The target was a LAGLIDADG homing endonuclease domain-containing protein from a Chloroflexota bacterium, possibly just one domain of it. The site was mostly helical, with some loop, and mixed exposed leucines and valines with acidic and polar side chains.

Target sequence: MPASQGRTDDVGEHPSRIRRRLVPDEAQVQIILGSLLGDARIEGGAGARRLSISEAAPRERYVWWKYERLAALADEPPMTRDGRVSFSTIAHPLFDEVIALPRTRLAGLLTALGRSVRRTDELSHGPVRISDLRQDEQCDLIRE

Starting binder, a 112-residue nanobody: EVQLVESGGGLVQAGGSLRLSCVASGITSLSFNMAWYRQPPGNERDWVATILGGSTDYADSVKGRFTVSRDNAKNTLYLQMNSLEPEDTATYYCWDTLRGIWGQGTLVTVSS

Predicted complex (target, then binder):
């Protein structure tokens, strides 16, 4: 059985608390911001917020691309259900900090990567070329 | 108790440089979302720069001259100010967006 979390009181480091202290790198922040300004949603209440990423099944490679880049910030792997592929991040304090900013300030924080993710999310269907989503890419993303 | 303490302000000649520091105490890590504001004498507090992790944005009036950065090991936020102009004269404040707290401010005076 997966360990009952055993979260009783003053603990040593519970695995979820260790991950909540992870510092995302710049590319991860850009994927998060671009997704949030695109089609992703922040779910949960204060102190337990996470990012939920979901797309129609033809965009599965794009969802997996995000999952792989988010690494330890991602919770369970993408699951396909009812024609949609989705995953969520772990609960992380970052999301309380991001939601505290207005959308105009969030948009000002985007680099080329974040803008490309946002644009790709806003295109509601069609395949995405993975080569155009490379982490260090400076060009606009192209859909196929 | 969480406190933000700015330092590094002072008198500097136009064209000069200054580095401000903001040290956070009473917490184990600096908030991911930090900002610098400034209040020119007799005016309202104006936004200067925001840092979210390693991502940054700046007010148009300081772009290219100011750089915000952070050192998480030291719980310190920095503002590097170059090519200072008399219009940059202000009290500079560190802001923790999540916690809603200000530092005490550090005065920067740029003389011509």
């Amino acid at each position: 059985m997966p360990a009952s979390q055993g979260r009783t009181d003053d603990v040593g480091e519970h695995p979820s608390r260790i991950r909540r202290r992870l510092v995302p790198d710049e590319a991860q922040v850009q994927i998060i911001l671009g997704s949030l300004l695109g089609d992703a949603r922040i779910e949960g209440g204060a102190g337990a917020r996470r990012l939920s990423i979901s797309e129609a099944a033809p965009r599965e490679r794009y969802v997996w691309w995000k999952y792989e880049r988010l690494a330890a910030l991602a919770d369970e792997p993408p699951m396909t259900r009812d024609g949609r592929v989705s995953f969520s991040t772990i609960a992380h304090p970052l999301f309380d900090e991001v939601i505290a900013l207005p959308r105009t300030r969030l948009a000002g924080l985007l680099t080329a990567l974040g803008r490309s993710v946002r644009r790709t999310d806003e295109l509601s269907h069609g395949p995405v070329r993975i080569s155009d989503l490379r982490q260090d890419e400076q060009c606009d993303l192209i859909r196929e | 108790e969480v406190q933000l303490v700015e330092s590094g302000g002072g008198l500097v000649q136009a064209g000069g440089s200054l580095r401000l520091s903001c040290v956070a105490s009473g917490i184990t890590s600096l908030s991911f979302n930090m900002a610098w504001y400034r209040q020119p004498p007799g005016n309202e507090r104006d936004w200067v720069a925001t840092i979210l992790g390693g991502s940054t944005d700046y007010a148009d009036s300081v772009k290219g001259r100011f750089t915000v950065s952070r050192d998480n090991a030291k719980n310190t936020l920095y503002l590097q100010m170059n090519s200072l102009e008399p219009e940059d004269t202000a009290t500079y404040y560190c802001w923790d967006t999540l916690r809603g707290i200000w530092g005490q401010g550090t005065l920067v005076t740029v003389s011509s």

All structures and outcomes here were computational predictions, and none came from an assay. Numbering is sequential along each chain, with no antibody scheme applied. Substitutions were always in the binder, and each mutant was made from and compared with the best design so far, the incumbent.

## Mutant 1: Ser31Thr/Asn33Asp/Gly54Ala/Leu98Ile

Binder Asn33 hydrogen-bonded to target Glu97 and touched Leu101, while Leu98 lay against target Asp96 and Glu97. Ser31 and Gly54 grazed target Glu97 and Glu26, respectively. With these substitutions, predicted association deteriorated sharply. No reliable binding mode emerged. Placing aspartate beside Glu97 may have caused repulsion, though that change was not isolated.

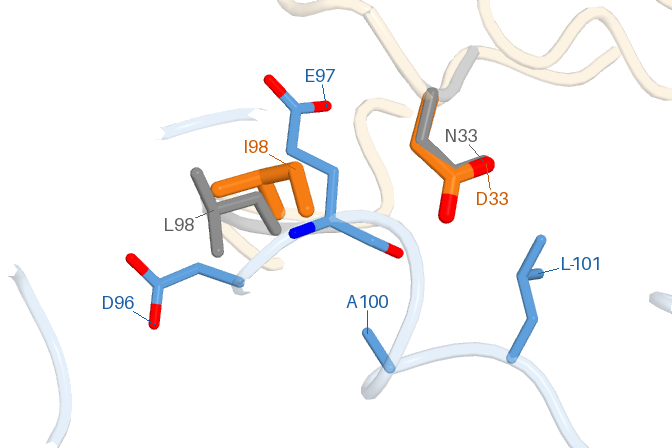
Leu98Ile and Asn33Asp overlaid on the earlier pose, with old side chains gray, new ones orange, and target Asp96, Glu97, Ala100 and Leu101 blue. Throughout, dashed lines are the polar contacts of just the one model drawn; the description keeps to bonds found in a majority of the models.

## Mutant 2: Ser31Pro/Thr50Ser/Leu52Trp/Ser55Gly

In CDR2, Leu52 nestled against target Leu33, Val98 and Leu109, and Ser55 hydrogen-bonded to target Gln30. Binder Ser31 and Thr50 made marginal contact. The modelled interface after these substitutions was far less stable, and the binder could not be placed with confidence. Tryptophan may have overfilled the leucine's space, among other possible causes.

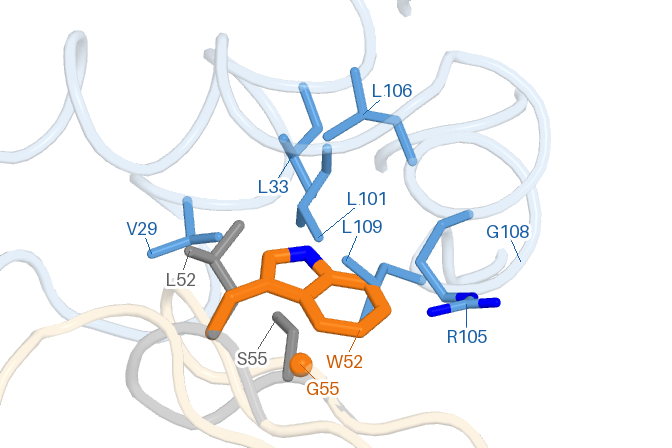
Leu52Trp and Ser55Gly overlaid on the earlier pose, near target Val29, Leu33 and Leu109.

## Mutant 3: Ser31Ala/Asn33Tyr/Thr97Ser/Leu98Tyr

Binder Asn33 and Leu98 both met target Glu97, which Ser31 only brushed, and binder Thr97 skimmed target Ala100. This mutant was predicted to bind far more strongly than the starting design and became the incumbent.

Tyr33 kept the backbone hydrogen bond to target Glu97, gave up the asparagine's side-chain bond, and lay against target Leu101 and Arg105. Tyr98 still covered target Asp96 and Glu97, while binder Ala31 and Ser97 remained peripheral. Binder Phe32 gained contact with target Arg21 and Pro93, as did Thr50 with target Leu109. The tyrosine rings plausibly buried more surface, but this mutant alone could not apportion credit.

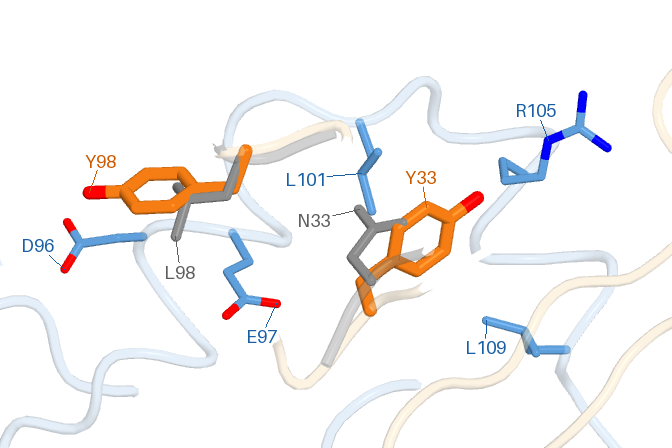
Asn33Tyr and Leu98Tyr with target Asp96, Glu97, Leu101, Arg105 and Leu109.

## Mutant 4: Gly53Phe

Gly53, in CDR2, scarcely reached target Val23, Pro24 and Val29. With Gly53Phe, the binder was expected to hold the target more tightly, and this became the incumbent.

The ring settled against those residues and target Leu94, probably covering a hydrophobic patch that glycine had left open. Binder Tyr33 and Ser55 gained contact with target Leu109, while Tyr33 lost target Arg105 and Phe32 lost target Arg21 and Val23.

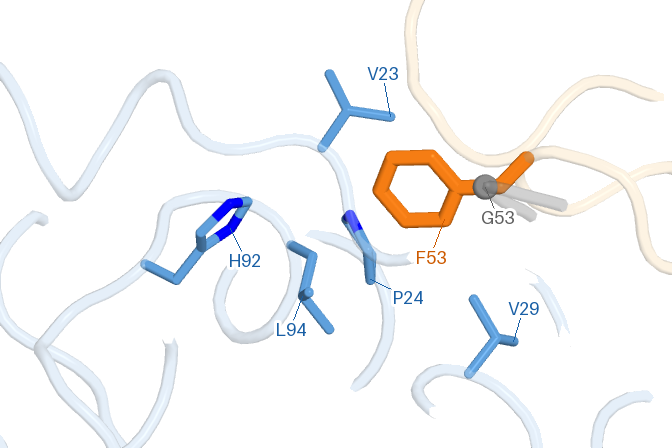
Gly53Phe with target Val23, Pro24, Val29, His92 and Leu94.

## Mutant 5: Ser97Trp

Binder Ser97, in CDR3, made only glancing contact with target Leu101. The computed effect of Ser97Trp was strongly unfavorable for binding. No dependable complex resulted, perhaps because there was no room for an indole. A lightly contacting residue need not sit beside usable space.

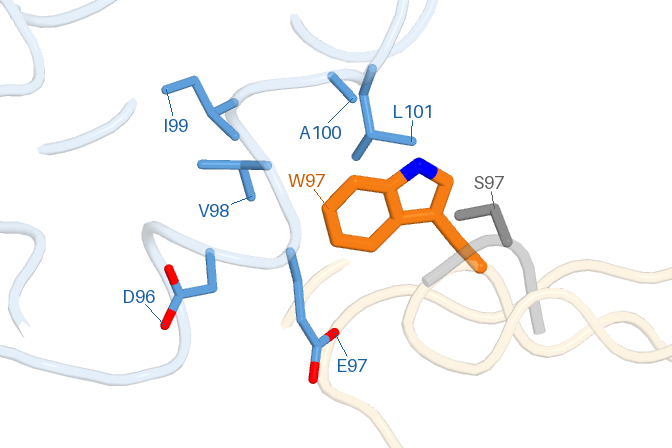
Ser97Trp overlaid on the earlier pose, beside target Asp96 through Leu101.

## Mutant 6: Thr56Val

Binder Thr56 sat at the fringe of target Gly108 and Leu109. Swapping in valine left a weaker predicted binder. Val56 only brushed Leu109, and binder Tyr33 lost its contact with that leucine. Since valine resembles threonine in shape, the hydroxyl may have helped position CDR2.

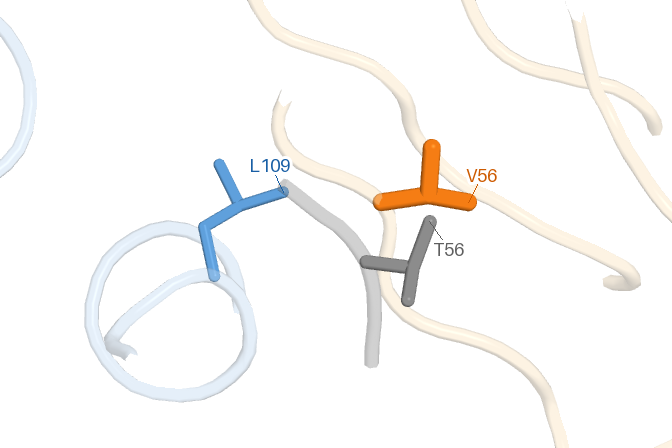
Thr56Val beside target Leu109.

## Mutant 7: Ala31Tyr

Ala31, in CDR1, lightly touched target Glu97. With Ala31Tyr, modelled association seemed to deteriorate greatly. The binder's placement became uncertain, possibly because the large ring crowded the interface or disturbed the loop carrying Phe32 and Tyr33.

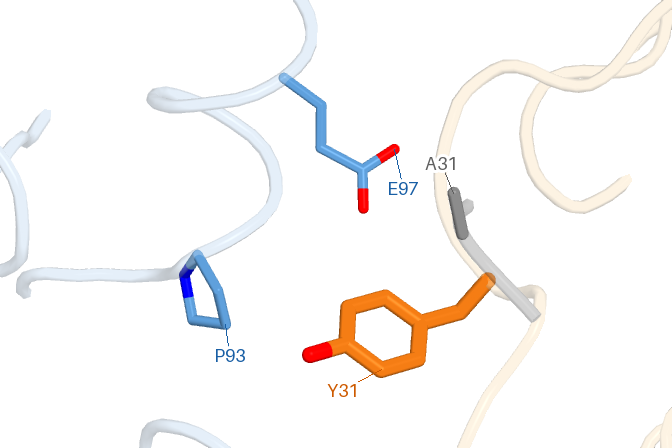
Ala31Tyr overlaid on the earlier pose, near target Pro93 and Glu97.

## Mutant 8: Thr50Lys/Leu52Gln/Ser55Gly/Asp57Asn

Binder Leu52 occupied its hydrophobic patch, Ser55 hydrogen-bonded to target Glu26 and Gln30, Asp57 rested on target Gly108, and Thr50 grazed target Arg105 and Leu109. The interface after these substitutions was predicted to be much less stable. No trustworthy pose remained. A polar amide among aliphatic residues, lost serine hydrogen bonds, or lysine near Arg105 could each have contributed.

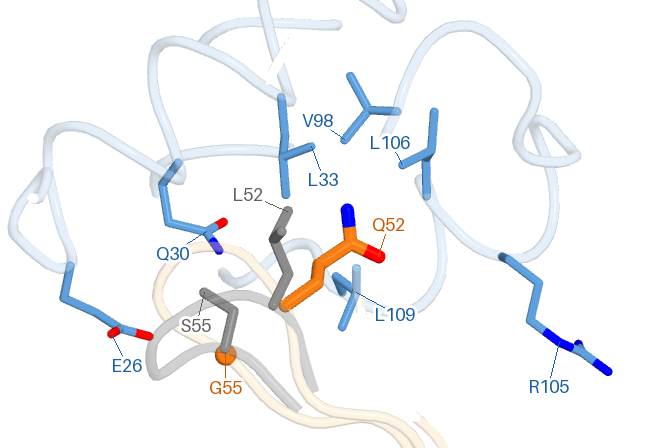
Leu52Gln and Ser55Gly overlaid on the earlier pose, near target Glu26, Gln30, Leu33, Val98 and Leu109.

## Mutant 9: Asp57Tyr

Binder Asp57 lay against target Gly108. The tyrosine mutant was computed to bind far more weakly than the incumbent, with no well-defined arrangement on the target. Contact with glycine means approaching the backbone closely, so a bulky ring may not have fitted.

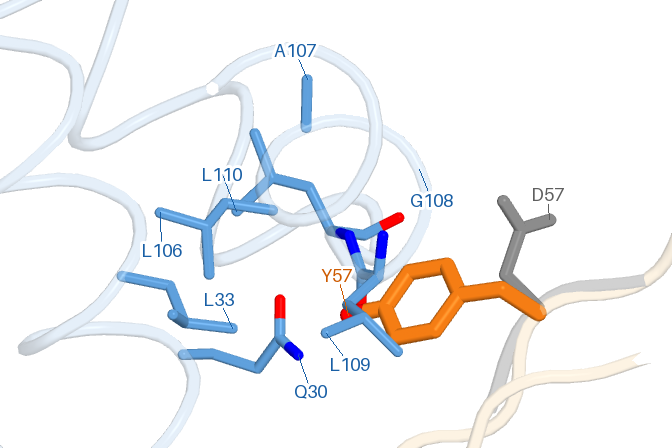
Asp57Tyr overlaid on the earlier pose, near target Ala107, Gly108 and Leu109.

## Mutant 10: Tyr33Met/Leu52Pro/Ser55Arg/Tyr98Asn

Binder Tyr33, Leu52 and Ser55 converged on target Leu109, among other partners, and Tyr98 covered target Asp96 and Glu97. This combination was expected to bind much more loosely. Its geometry was unreliable. Removing both rings and putting proline into CDR2 were plausible causes that could not be separated.

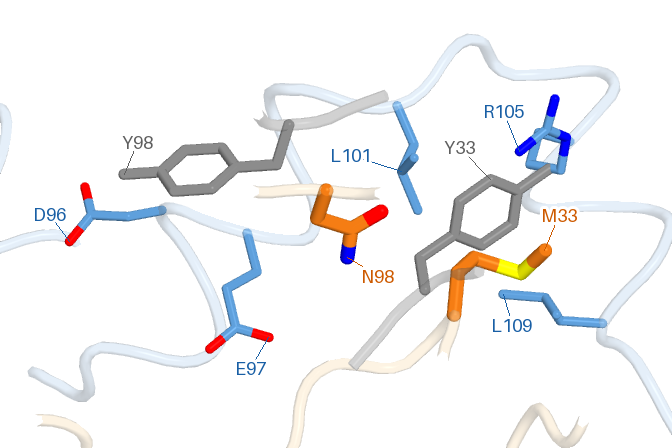
Tyr33Met and Tyr98Asn with target Asp96, Glu97, Leu101, Arg105 and Leu109.

## Mutant 11: Tyr98Lys

Binder Tyr98 spanned the target's acidic Asp96 and Glu97. The predicted effect of Tyr98Lys was unfavorable for binding. Lys98 retained Glu97 but lost Asp96, although binder Ser97 gained a hydrogen bond to target Glu97. Complementary charge apparently did not make up for the ring's broader coverage.

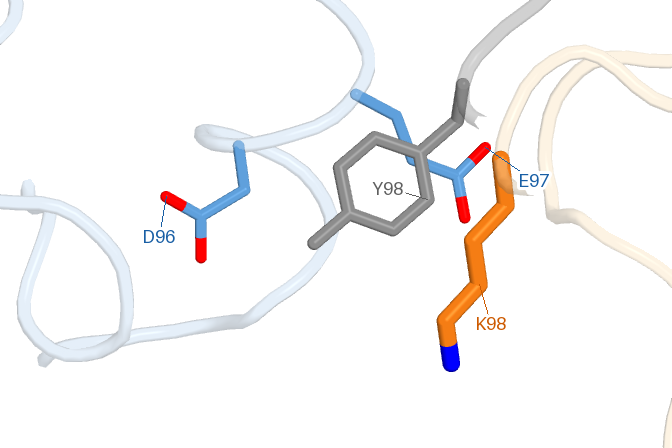
Tyr98Lys with target Asp96 and Glu97.

## Mutant 12: Phe32Tyr/Leu52Tyr/Gly54Arg/Asp57Asn

Binder Phe32 sat among target His92, Pro93, Leu94 and Glu97, and Leu52 among target Leu33, Val98 and Leu109. Gly54 skimmed target Glu26, and Asp57 met target Gly108. After these substitutions, the computed interface was far less stable. No convincing pose was found. The added bulk and hydroxyls may have suited the nonpolar surfaces poorly, though no single change could be blamed.

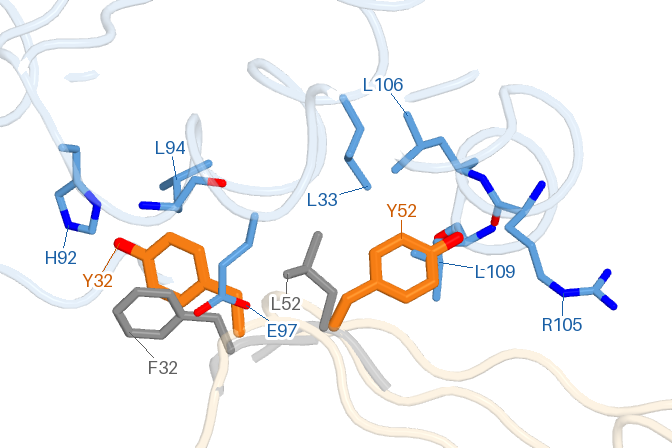
Phe32Tyr and Leu52Tyr overlaid on the earlier pose, near target Leu33, His92, Leu94 and Leu109.

## Mutant 13: Tyr98Leu

This substitution restored the starting residue where binder Tyr98 touched target Asp96 and Glu97. With leucine swapped back in, the design ended up a weaker predicted binder. Leu98 lay against Glu97 alone, and binder Tyr33 traded target Leu109 for Arg105. Together with the lysine result, this suggested that the ring's breadth mattered and that Leu98Tyr had contributed to mutant 3's gain.

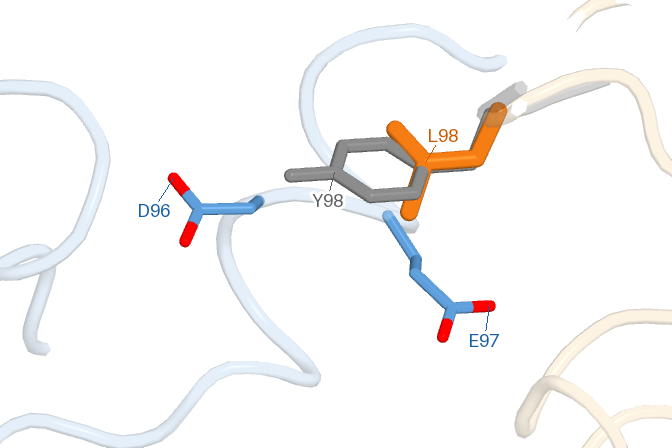
Tyr98Leu with target Asp96 and Glu97.

## Mutant 14: Ala31Thr/Phe53Met/Ser55Glu/Ser97Thr

Binder Phe53 covered the patch around target Val29, and Ser55 hydrogen-bonded to target Glu26 and Gln30. Binder Ala31 and Ser97 were peripheral. With these substitutions, predicted association fell steeply, leaving no credible pose to inspect. Glutamate near Glu26 and loss of the aromatic ring were both reasonable suspects.

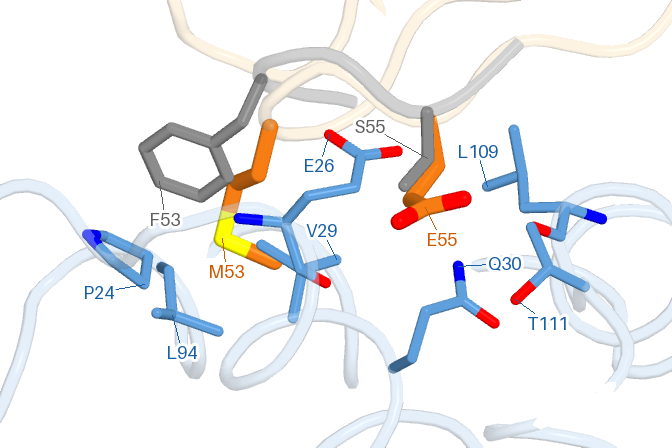
Phe53Met and Ser55Glu overlaid on the earlier pose, near target Pro24, Glu26, Val29, Gln30 and Leu94.

## Mutant 15: Phe32Ile

Binder Phe32 contacted target His92, Pro93, Leu94 and Glu97, and its backbone hydrogen-bonded to Glu97. The modelled interface after Phe32Ile was much less stable, and the binder's position was unresolved. Hydrophobicity alone seemed insufficient, since a shorter, beta-branched side chain probably could not reproduce the flat ring's fit.

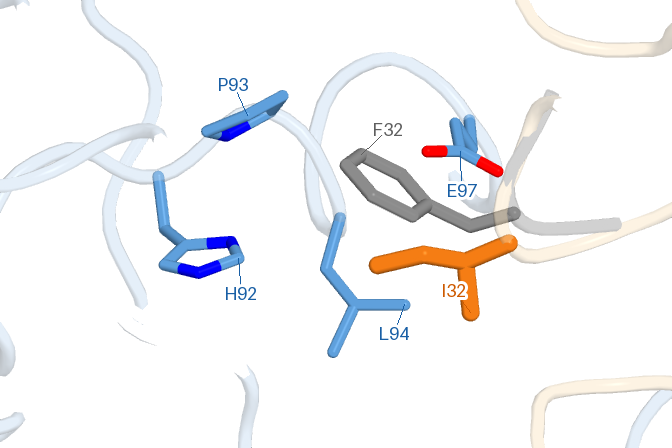
Phe32Ile with target His92, Pro93, Leu94 and Glu97.

## Mutant 16: Phe53Arg

Binder Phe53 rested on target Val23, Pro24, Val29 and Leu94. The arginine mutant was predicted to bind far more weakly than the incumbent.

The pose shifted, with Arg53 hydrogen-bonding to the target's Pro24 backbone and lying along Asp25, Glu26 and Val29. Binder Phe32 picked up target Val23 and Pro24, and Leu52 exchanged target Val98 for Val29. The new polar contacts apparently could not repay the loss of aromatic packing.

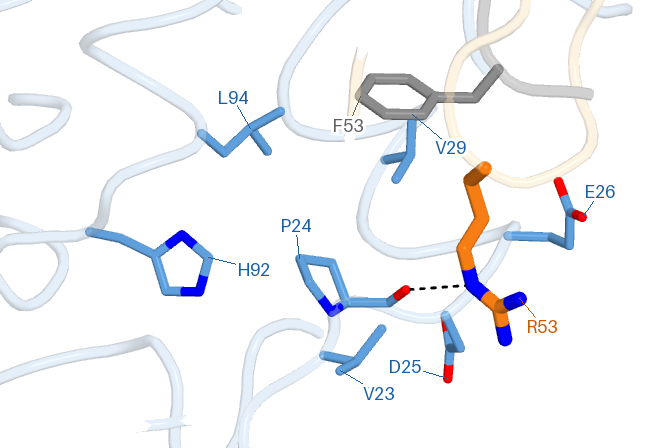
Phe53Arg with target Val23, Pro24, Asp25, Glu26, Val29 and Leu94.

## Mutant 17: Ala31Lys

Binder Ala31 just reached target Glu97. With Ala31Lys, the binder was expected to hold the target much more loosely. Lys31 made fuller contact with Glu97, so the contacts did not explain the loss. As with tyrosine here, size may have been the problem.

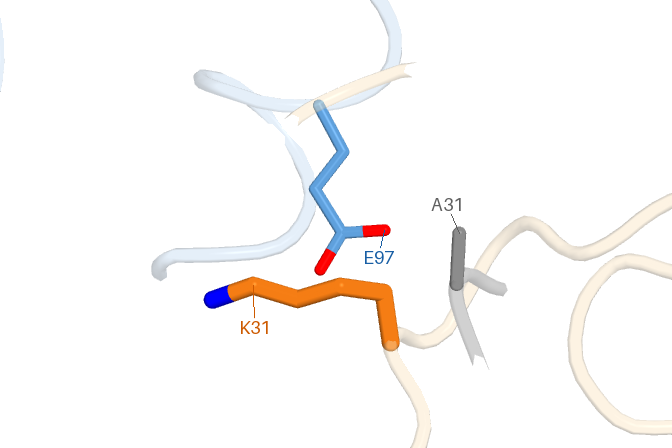
Ala31Lys beside target Glu97.

## What the target wanted

Mutant 4 was the best design overall, carrying Ser31Ala/Asn33Tyr/Gly53Phe/Thr97Ser/Leu98Tyr. It was predicted to bind far better than the start, with a confidently modelled interface.

Final sequence: EVQLVESGGGLVQAGGSLRLSCVASGITSLAFYMAWYRQPPGNERDWVATILFGSTDYADSVKGRFTVSRDNAKNTLYLQMNSLEPEDTATYYCWDSYRGIWGQGTLVTVSS

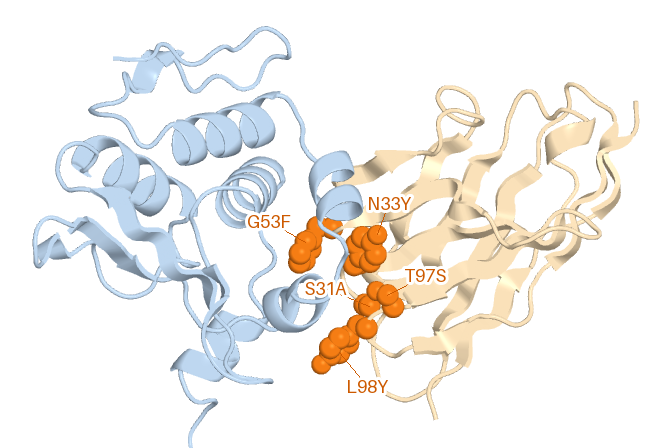
The final complex, with the target pale blue, the binder pale orange and side chains differing from the start as orange spheres.

The predictions favored an interface carried by aromatic binder residues: Phe32 against target His92, Pro93 and Leu94; Phe53 over target Val23, Pro24, Val29 and Leu94; and Tyr98 across target Asp96 and Glu97. Single substitutions supported each. The favored design also placed Tyr33 on target Leu101 and Leu109, aliphatic Leu52 among target Leu33, Val98 and Leu109, and small, polar Ser55 beside target Glu26 and Gln30, though these were varied only in combinations. Backbone hydrogen bonds from binder positions 32 and 33 held target Glu97, and framework Trp47 met target Arg105.

The predictions also favored keeping binder positions 31 and 97 small and retaining Thr56 and Asp57. They argued against adding bulk wherever contact looked sparse, and against introducing lysine or arginine merely because an acidic target residue was nearby.